The surface we are looking at is a mostly helical patch on a DUF2267 domain-containing protein from Planosporangium. It is rich in acidic side chains, with hydrophobic ones close by, and the binder that covers it is a nanobody. Every structure and every effect on binding described here is predicted by computation, not measured.

Here is the target: MEYSEFLDRVSARARLSPELAERLTRAVLRTLAERIDSGEADDLAGYLPEQVRGYLVKDRISAEGFTLPEFVRRVQLRAEVDPVRAENAVRAVLSVLHDAVEEAEWAELMAQLSLDFRGLFEAAPGSGPGGPSAPPGSR

And here is the starting nanobody: QVQLVESGGGLVQPGGRLRLSCAASGFTFDSALMQWYRQSPGTERELVAAITSVRLRIDYGDSVKGRFTISRDNAKTTVYLEMNSLKPEDTATYYCSAFLGLTIYWGRGTQVTVSS

Here is the predicted structure of the unmutated complex.
């Protein structure tokens, strides 16, 4: 995926200006680099346009084990935005990462993140009354 | 379309064993994060175990670590849960789940009851 397309998708999905989409993309990817181990960061960087790969470079260090609220807080502070924009940007950037990477690599990333990150995307299958695999009474 | 069919549930005494199976179809099994969840009446659904395909990354819920083992057979598109040293608090409906792309898929569940 080319850099301009990456940012255009982030801008559209988060409903952000191009300038704010770029700033939030940087904030989200740098926060992600802290949250995942260096092996996962290196793997993800290989799927990304050159202009954003530097945000995933880790100087050391195993993953920090923080949850989604702390992730959003770090994005807020880095990008100097309100919590709602920060959470929307986290969702948008992660969804564009899914577009850019192989499905098996996406599964590895999501397994490394805490379970609350999956809640960013837990629209029920079929979005209405349960899909064929939905548990009874699940919403 | 996506189908997840659990089997192997039943009644068992405390300290007993069960093996759950989940037969999966309708998606690229090798690309999915496969999971087991459980839910008791009046509680929220909780993660029991998860396993990836390529790197076989495995996570367990704290309450089942050391007693339960998740595995997958990609050739048979099946995920397993070996349940040992079962306790009454393990009584729940157990659900197979697949996280694929941005969507979670669920099986219909199988009942596990542990009582003396």
């Amino acid at each position: 995926m080319e850099y301009s397309e990456f940012l255009d998708r982030v801008s559209a999905r988060a409903r952000l200006s191009p300038e704010l989409a770029e700033r939030l993309t940087r904030a989200v990817l740098r926060t992600l680099a802290e949250r995942i181990d260096s092996g996962e960061a290196d793997d993800l960087a290989g799927y990304l346009p050159e202009q954003v790969r530097g945000y995933l470079v880790k100087d050391r260090i195993s993953a920090e084990g923080f949850t989604l609220p702390e992730f959003v807080r770090r994005v807020q502070l880095r990008a100097e935005v309100d919590p709602v924009r920060a959470e929307n940007a986290v969702r948008a950037v992660l969804s564009v990462l899914h577009d850019a990477v192989e499905e098996a690599e996406w599964a590895e990333l999501m397994a490394q993140l805490s379970l609350d990150f999956r809640g960013l995307f837990e629209a029920a299958p079929g979005s209405g009354p349960g899909g064929p695999s939905a548990p009874p009474g699940s919403r | 379309q996506v189908q997840l069919v659990e089997s192997g549930g039943g009644l068992v005494q405390p300290g007993g064993r069960l093996r759950l199976s989940c037969a999966a179809s309708g998606f690229t099994f090798d690309s999915a994060l496969m999971q087991w969840y459980r839910q008791s009446p009046g509680t929220e659904r909780e993660l029991v175990a998860a396993i990836t395909s390529v790197r076989l990354r495995i996570d367990y819920g704290d309450s089942v670590k050391g007693r339960f083992t998740i595995s997958r057979d990609n050739a048979k598109t099946t995920v397993y849960l070996e349940m040992n040293s079962l306790k009454p608090e393990d009584t729940a409906t157990y659900y197979c789940s697949a996280f694929l792309g941005l969507t979670i898929y669920w099986g219909r569940g199988t009942q596990v009851t542990v009582s003396s």

Numbering runs sequentially along each chain, without an antibody scheme. Edits are always in the nanobody, and each candidate is built on and compared with the working design, the best so far. We begin with a sequence that the model cannot place reliably on the target.

The first candidate is Leu100Tyr/Ile104Met, in CDR3, and predicted affinity increases sharply. A well-defined complex appears, with the binder's Tyr100 lying against the target's Glu103 and its Met104 against the target's Arg118 and Glu122. A broad ring and a flexible methionine can both cover the carbon stems of charged side chains, which may explain the gain, though we cannot divide the credit. Both edits enter the working design.

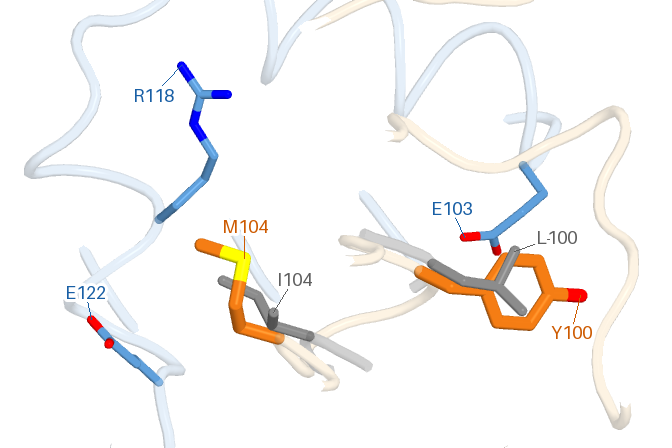
Leu100Tyr/Ile104Met beside the target's Glu103, Arg118 and Glu122, with old side chains gray, new ones orange and target residues blue. The close-ups each come from a single predicted structure, whose polar contacts are dashed; only those that persist from model to model count as bonds in the text.

With Phe99Asn/Tyr100His, also in CDR3, predicted binding is far weaker. In the working design, Phe99 nestles against the target's Trp106, Met110, Arg118 and Phe121, while Tyr100 covers Glu103. After the edits there is no dependable arrangement to inspect. Smaller, more polar side chains probably cover this largely hydrophobic area poorly, and we keep neither.

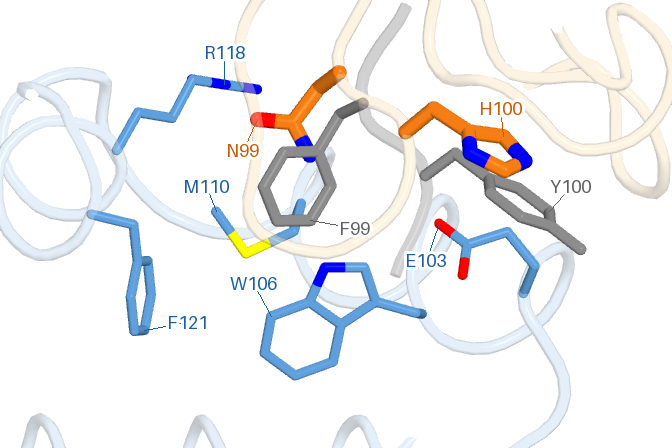
Phe99Asn/Tyr100His with the target's Glu103, Trp106, Met110, Arg118 and Phe121.

Next comes Ala32Gln/Gly101His, which is expected to hurt a great deal. Ala32, in CDR1, only grazes the target's Ala107, and Gly101, in CDR3, hydrogen-bonds through the backbone to the target's Glu103 and Trp106. With larger residues at both places, the model no longer settles on a complex. Either could crowd a close approach, and the pair is dropped.

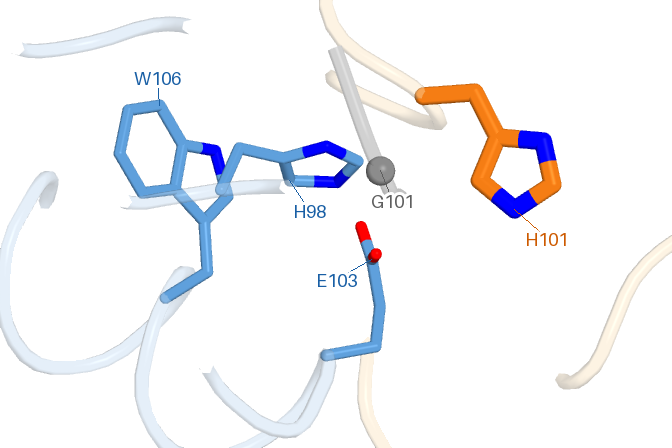
Gly101His with the target's His98, Glu103 and Trp106.

Ala32Met/Leu102Phe is much less likely to bind, by the model. Leu102, in CDR3, normally sits among the target's Ser95, His98, Trp106 and Phe121, but this candidate's placement is uncertain. Phenylalanine keeps the hydrophobic character, so its shape may be at fault, or methionine may not fit where Ala32 brushes the target. The working design stands.

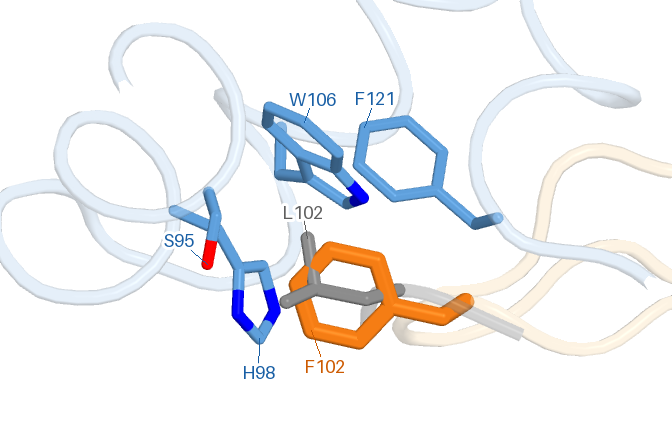
Leu102Phe with the target's Ser95, His98, Trp106 and Phe121.

For Arg55Tyr/Leu102Val, predicted affinity decreases steeply. Arg55, in CDR2, forms salt bridges with the target's Asp43, Glu105 and Glu108, and also lies against Glu108 with a backbone hydrogen bond to it. Tyrosine brings no positive charge to these acids, and valine has less reach than Leu102. Either loss could explain why no clear complex emerges, and we leave both edits behind.

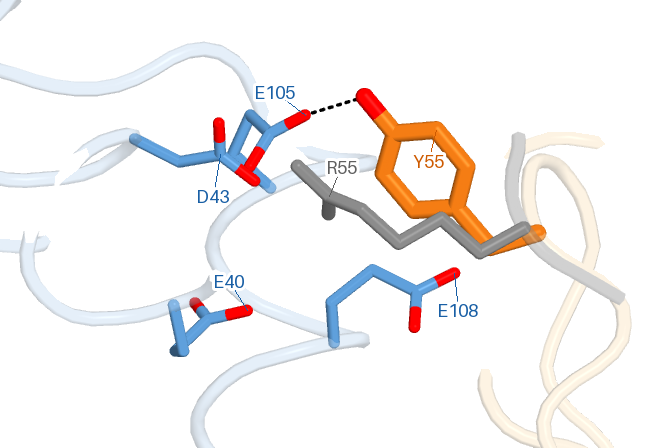
Arg55Tyr with the target's Glu40, Asp43, Glu105 and Glu108.

Val54His, a single edit in CDR2, is expected to enhance affinity. Valine's backbone hydrogen bond to the target's Glu108 survives, and histidine now rests against that glutamate as well. A polar ring plausibly suits these acidic surroundings better than a small hydrocarbon, even though the binder's Arg55 gives up its salt bridge to Glu108. His54 joins the working design.

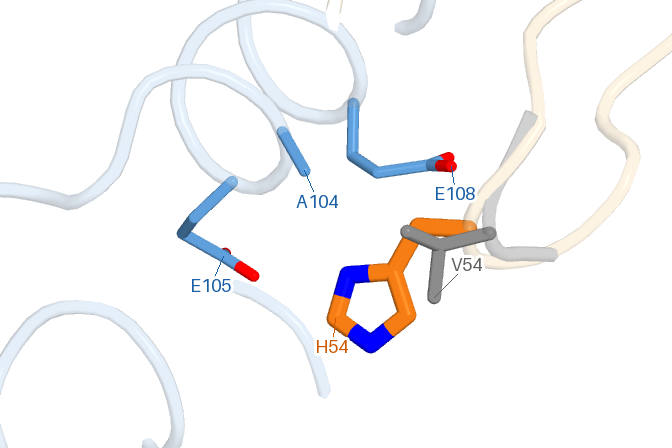
Val54His with the target's Ala104, Glu105 and Glu108.

Now take Ser31Gly/Ser53Ala, for which predicted binding is much weaker. Ser31, in CDR1, sits snugly on the target's Glu103 and Ala104, whereas glycine merely skims those residues and Ala107. In CDR2, alanine loses the faint touch of Ser53 on the target's Glu108, and neighbouring His54 loses its hydrogen bond and packing there too. Trimming these side chains seems to loosen both loops, so the serines stay.

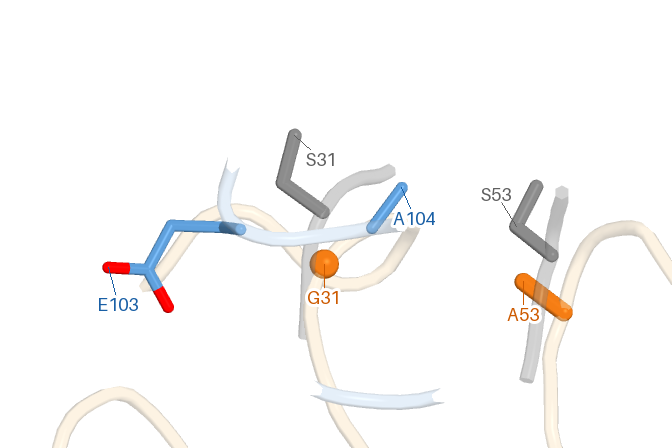
Ser31Gly/Ser53Ala with the target's Glu103 and Ala104.

Ser31Ala alone leaves predicted affinity essentially unchanged. Alanine fits against the target's Glu103 and Ala104 as serine does, although the binder's Arg57 loses a salt bridge to the target's Asp37. Alongside the glycine candidate, this suggests that a small side chain is useful here and its hydroxyl is optional. With nothing gained, we keep Ser31.

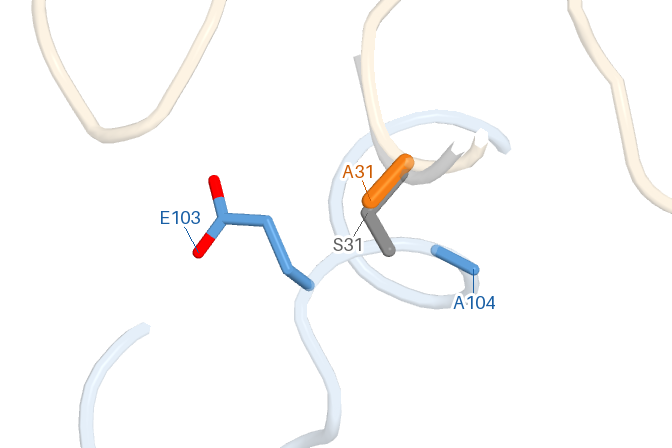
Ser31Ala with the target's Glu103 and Ala104.

The pair Arg55Ser/Tyr105Lys is expected to reduce affinity greatly. In the working design, Arg55 now pairs with the target's Glu40, Asp43 and Glu105, while the binder's Tyr105, in CDR3, has no lasting contact. The candidate cannot be positioned with any certainty. Losing the charge at 55 is the likelier cause, though the lysine could be disturbing CDR3. Neither edit is kept.

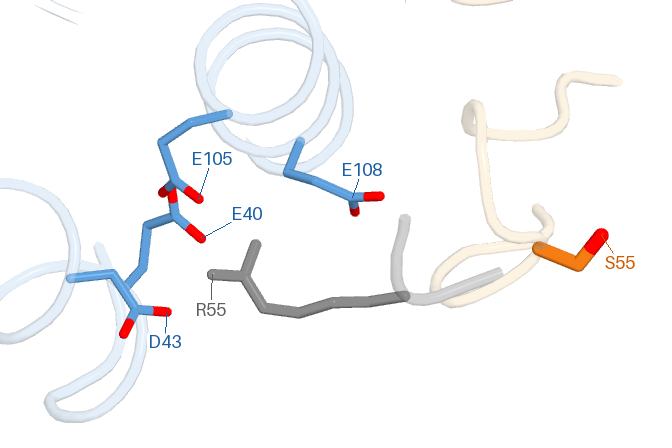
Arg55Ser, laid onto the working design's pose, with the target's Glu40, Asp43, Glu105 and Glu108.

Ser53Asn/Leu56Tyr, in CDR2, is more likely to bind, by the model. Both positions only brush the target's Glu108, before and after, so the contacts do not explain the gain. We carry both edits forward without knowing which matters.

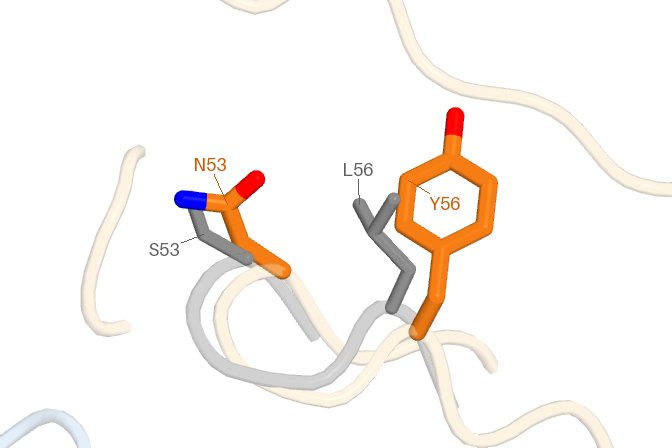
Ser53Asn/Leu56Tyr, with no target residue close enough to be drawn.

With Tyr56Phe/Phe99Gly, predicted affinity decreases. Position 56 keeps its light touch on the target's Glu108, but where Phe99 covers the target's Trp106, Met110 and Arg118, glycine hardly reaches Arg118.

The surroundings shift as well. The binder's Leu33 leaves the target's Arg118 and picks up Ala107 and Met110, and its Tyr95 meets the target's Pro135. Meanwhile, the binder's Gln35 loses a hydrogen bond to Arg118, and its Arg57 comes away from the target's Ala111. The new contacts apparently fail to make up for the missing ring, and the working design is unchanged.

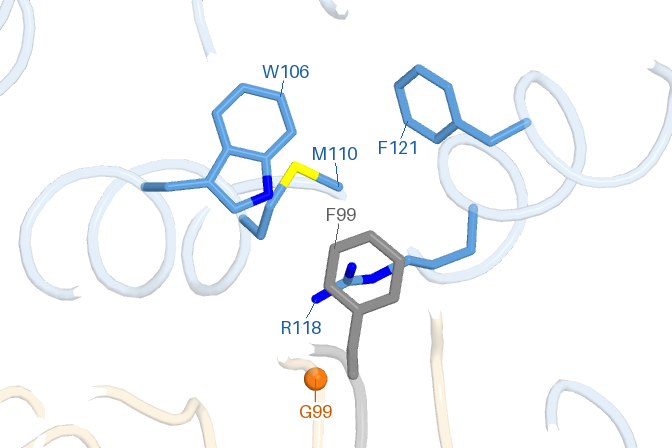
Phe99Gly with the target's Trp106, Met110, Arg118 and Phe121.

Asp30Ser/Arg55Lys is expected to help. Position 30, in CDR1, has no persistent contact with either residue. Lysine preserves arginine's salt bridges to the target's Glu40, Asp43 and Glu105, along with the backbone hydrogen bond and packing at Glu108. In the framework, the binder's Leu47 gains contact with the target's Leu115. Removing a negative charge may ease the approach to an acidic surface, but the edits are not tested apart. Both go into the working design.

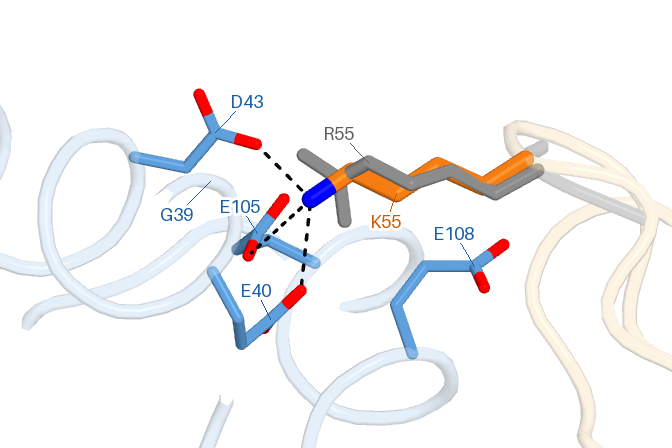
Arg55Lys with the target's Gly39, Glu40, Asp43, Glu105 and Glu108.

For Arg57Tyr, in CDR2, predicted binding is far weaker. Arginine forms salt bridges with the target's Asp37, Glu40 and Glu108 and lies along Ala111 and Gln112. Tyrosine still leans on Ala111 and hydrogen-bonds to its backbone, but the salt bridges and the Gln112 contact are gone. As a lone edit, this is good evidence that the position favors a long, positive side chain. Arg57 stays.

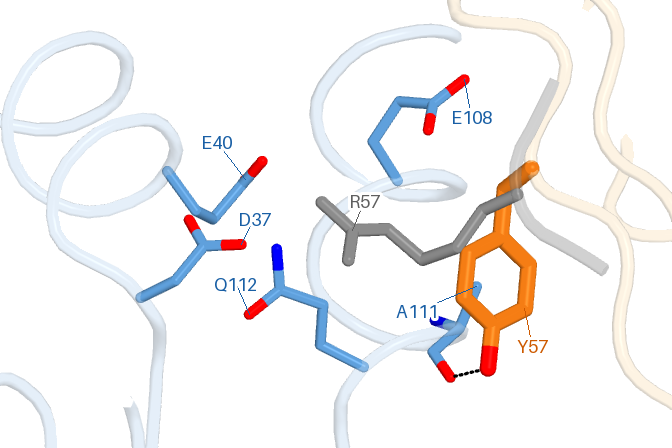
Arg57Tyr with the target's Asp37, Glu40, Glu108, Ala111 and Gln112.

Leu33Ile/Tyr100Ser is expected to hurt badly. In CDR1, isoleucine retains leucine's contacts with the target's Ala111 and Arg118 and adds Met110. Serine, however, loses tyrosine's hold on the target's Glu103, and the binder's Gly101 loses its backbone hydrogen bond to the same residue. That points toward position 100, whose ring may steady the loop, without clearing the isoleucine. We pass on both.

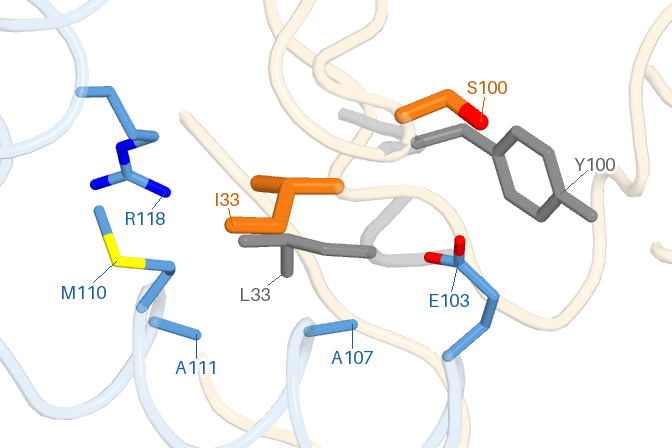
Leu33Ile/Tyr100Ser with the target's Glu103, Ala107, Met110, Ala111 and Arg118.

With Thr52Tyr, in CDR2, predicted affinity decreases dramatically. Threonine tucks against the target's Glu108 and hydrogen-bonds to it; with tyrosine, the model finds no convincing complex. Both have a hydroxyl, but tyrosine holds it at the end of a large ring that probably has no room here. We retain Thr52.

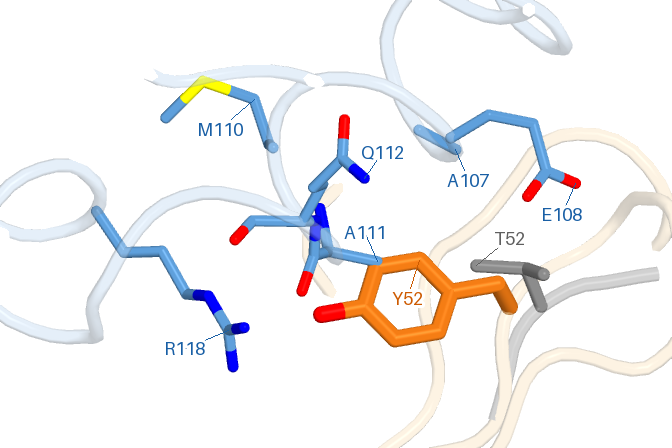
Thr52Tyr, laid onto the working design's pose, with the target's Ala107, Glu108, Met110, Ala111, Gln112 and Arg118.

Ala32Val/Arg57Gln is far less likely to bind, by the model. Valine adds bulk where Ala32 skims the target's Ala107, and glutamine cannot reproduce the salt bridges from Arg57 to the target's Asp37, Glu40 and Glu108. The placement becomes unreliable. Lost charge would fit what we see with tyrosine at 57, though crowding at 32 may contribute, and both edits are set aside.

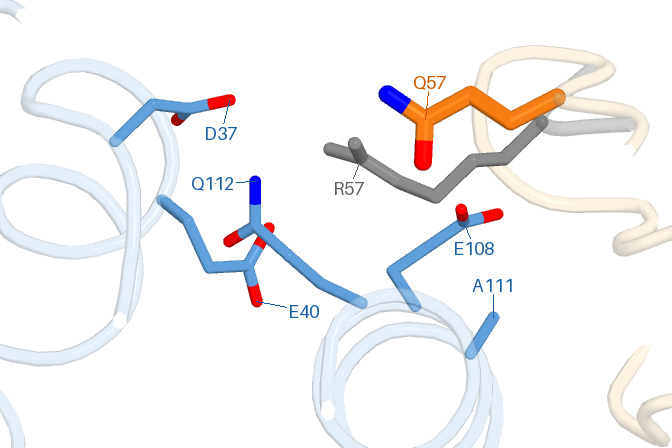
Arg57Gln, laid onto the working design's pose, with the target's Asp37, Glu40, Glu108, Ala111 and Gln112.

The best design overall therefore carries Asp30Ser/Ser53Asn/Val54His/Arg55Lys/Leu56Tyr/Leu100Tyr/Ile104Met. Its predicted binding is far stronger than that of the starting nanobody, and the model is confident of its interface.

Its sequence is: QVQLVESGGGLVQPGGRLRLSCAASGFTFSSALMQWYRQSPGTERELVAAITNHKYRIDYGDSVKGRFTISRDNAKTTVYLEMNSLKPEDTATYYCSAFYGLTMYWGRGTQVTVSS

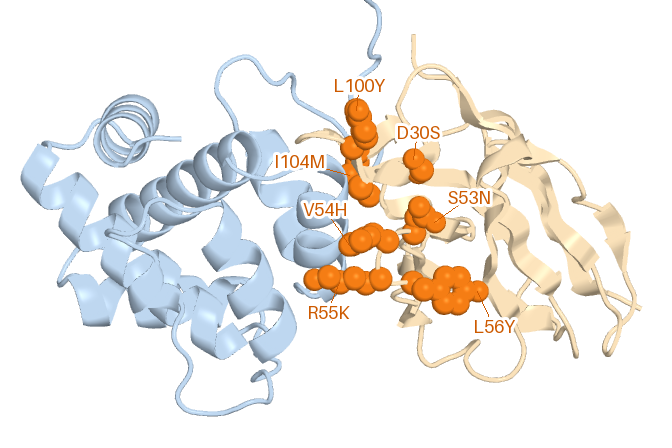
The whole final complex, with the target pale blue, the binder pale orange and the side chains that differ from the start as orange spheres.

So what does this target want from a binder? The predictions favor positive charge in CDR2, with lysine or arginine at 55 and arginine at 57 facing the target's Asp37, Glu40, Asp43, Glu105 and Glu108. Around Glu108, they favor a compact hydrogen-bonding threonine at 52 and histidine over valine at 54.

In CDR3, they favor Phe99 and Leu102 over the hydrophobic area around the target's Trp106, Tyr100 on its Glu103, Gly101 making backbone hydrogen bonds, and Met104 against its Arg118. These preferences come from paired edits, so each is less certain. CDR1 offers a small serine or alanine at 31, with Leu33 and Gln35 meeting the target's Arg118. From the framework, Tyr37 and Leu47 cover the target's Leu115, and the binder's own Trp106 reaches the target's Ser133 and Ala134.

The predictions argue against neutral replacements at 55 or 57, a bulky ring at 52, and smaller residues at 99 or 100. More tentatively, they discourage enlarging Ala32 or Gly101 and reshaping Leu102. What they favor overall is a binder that meets the acids with positive charge, covers the hydrophobic patch, and stays small where the chains come close.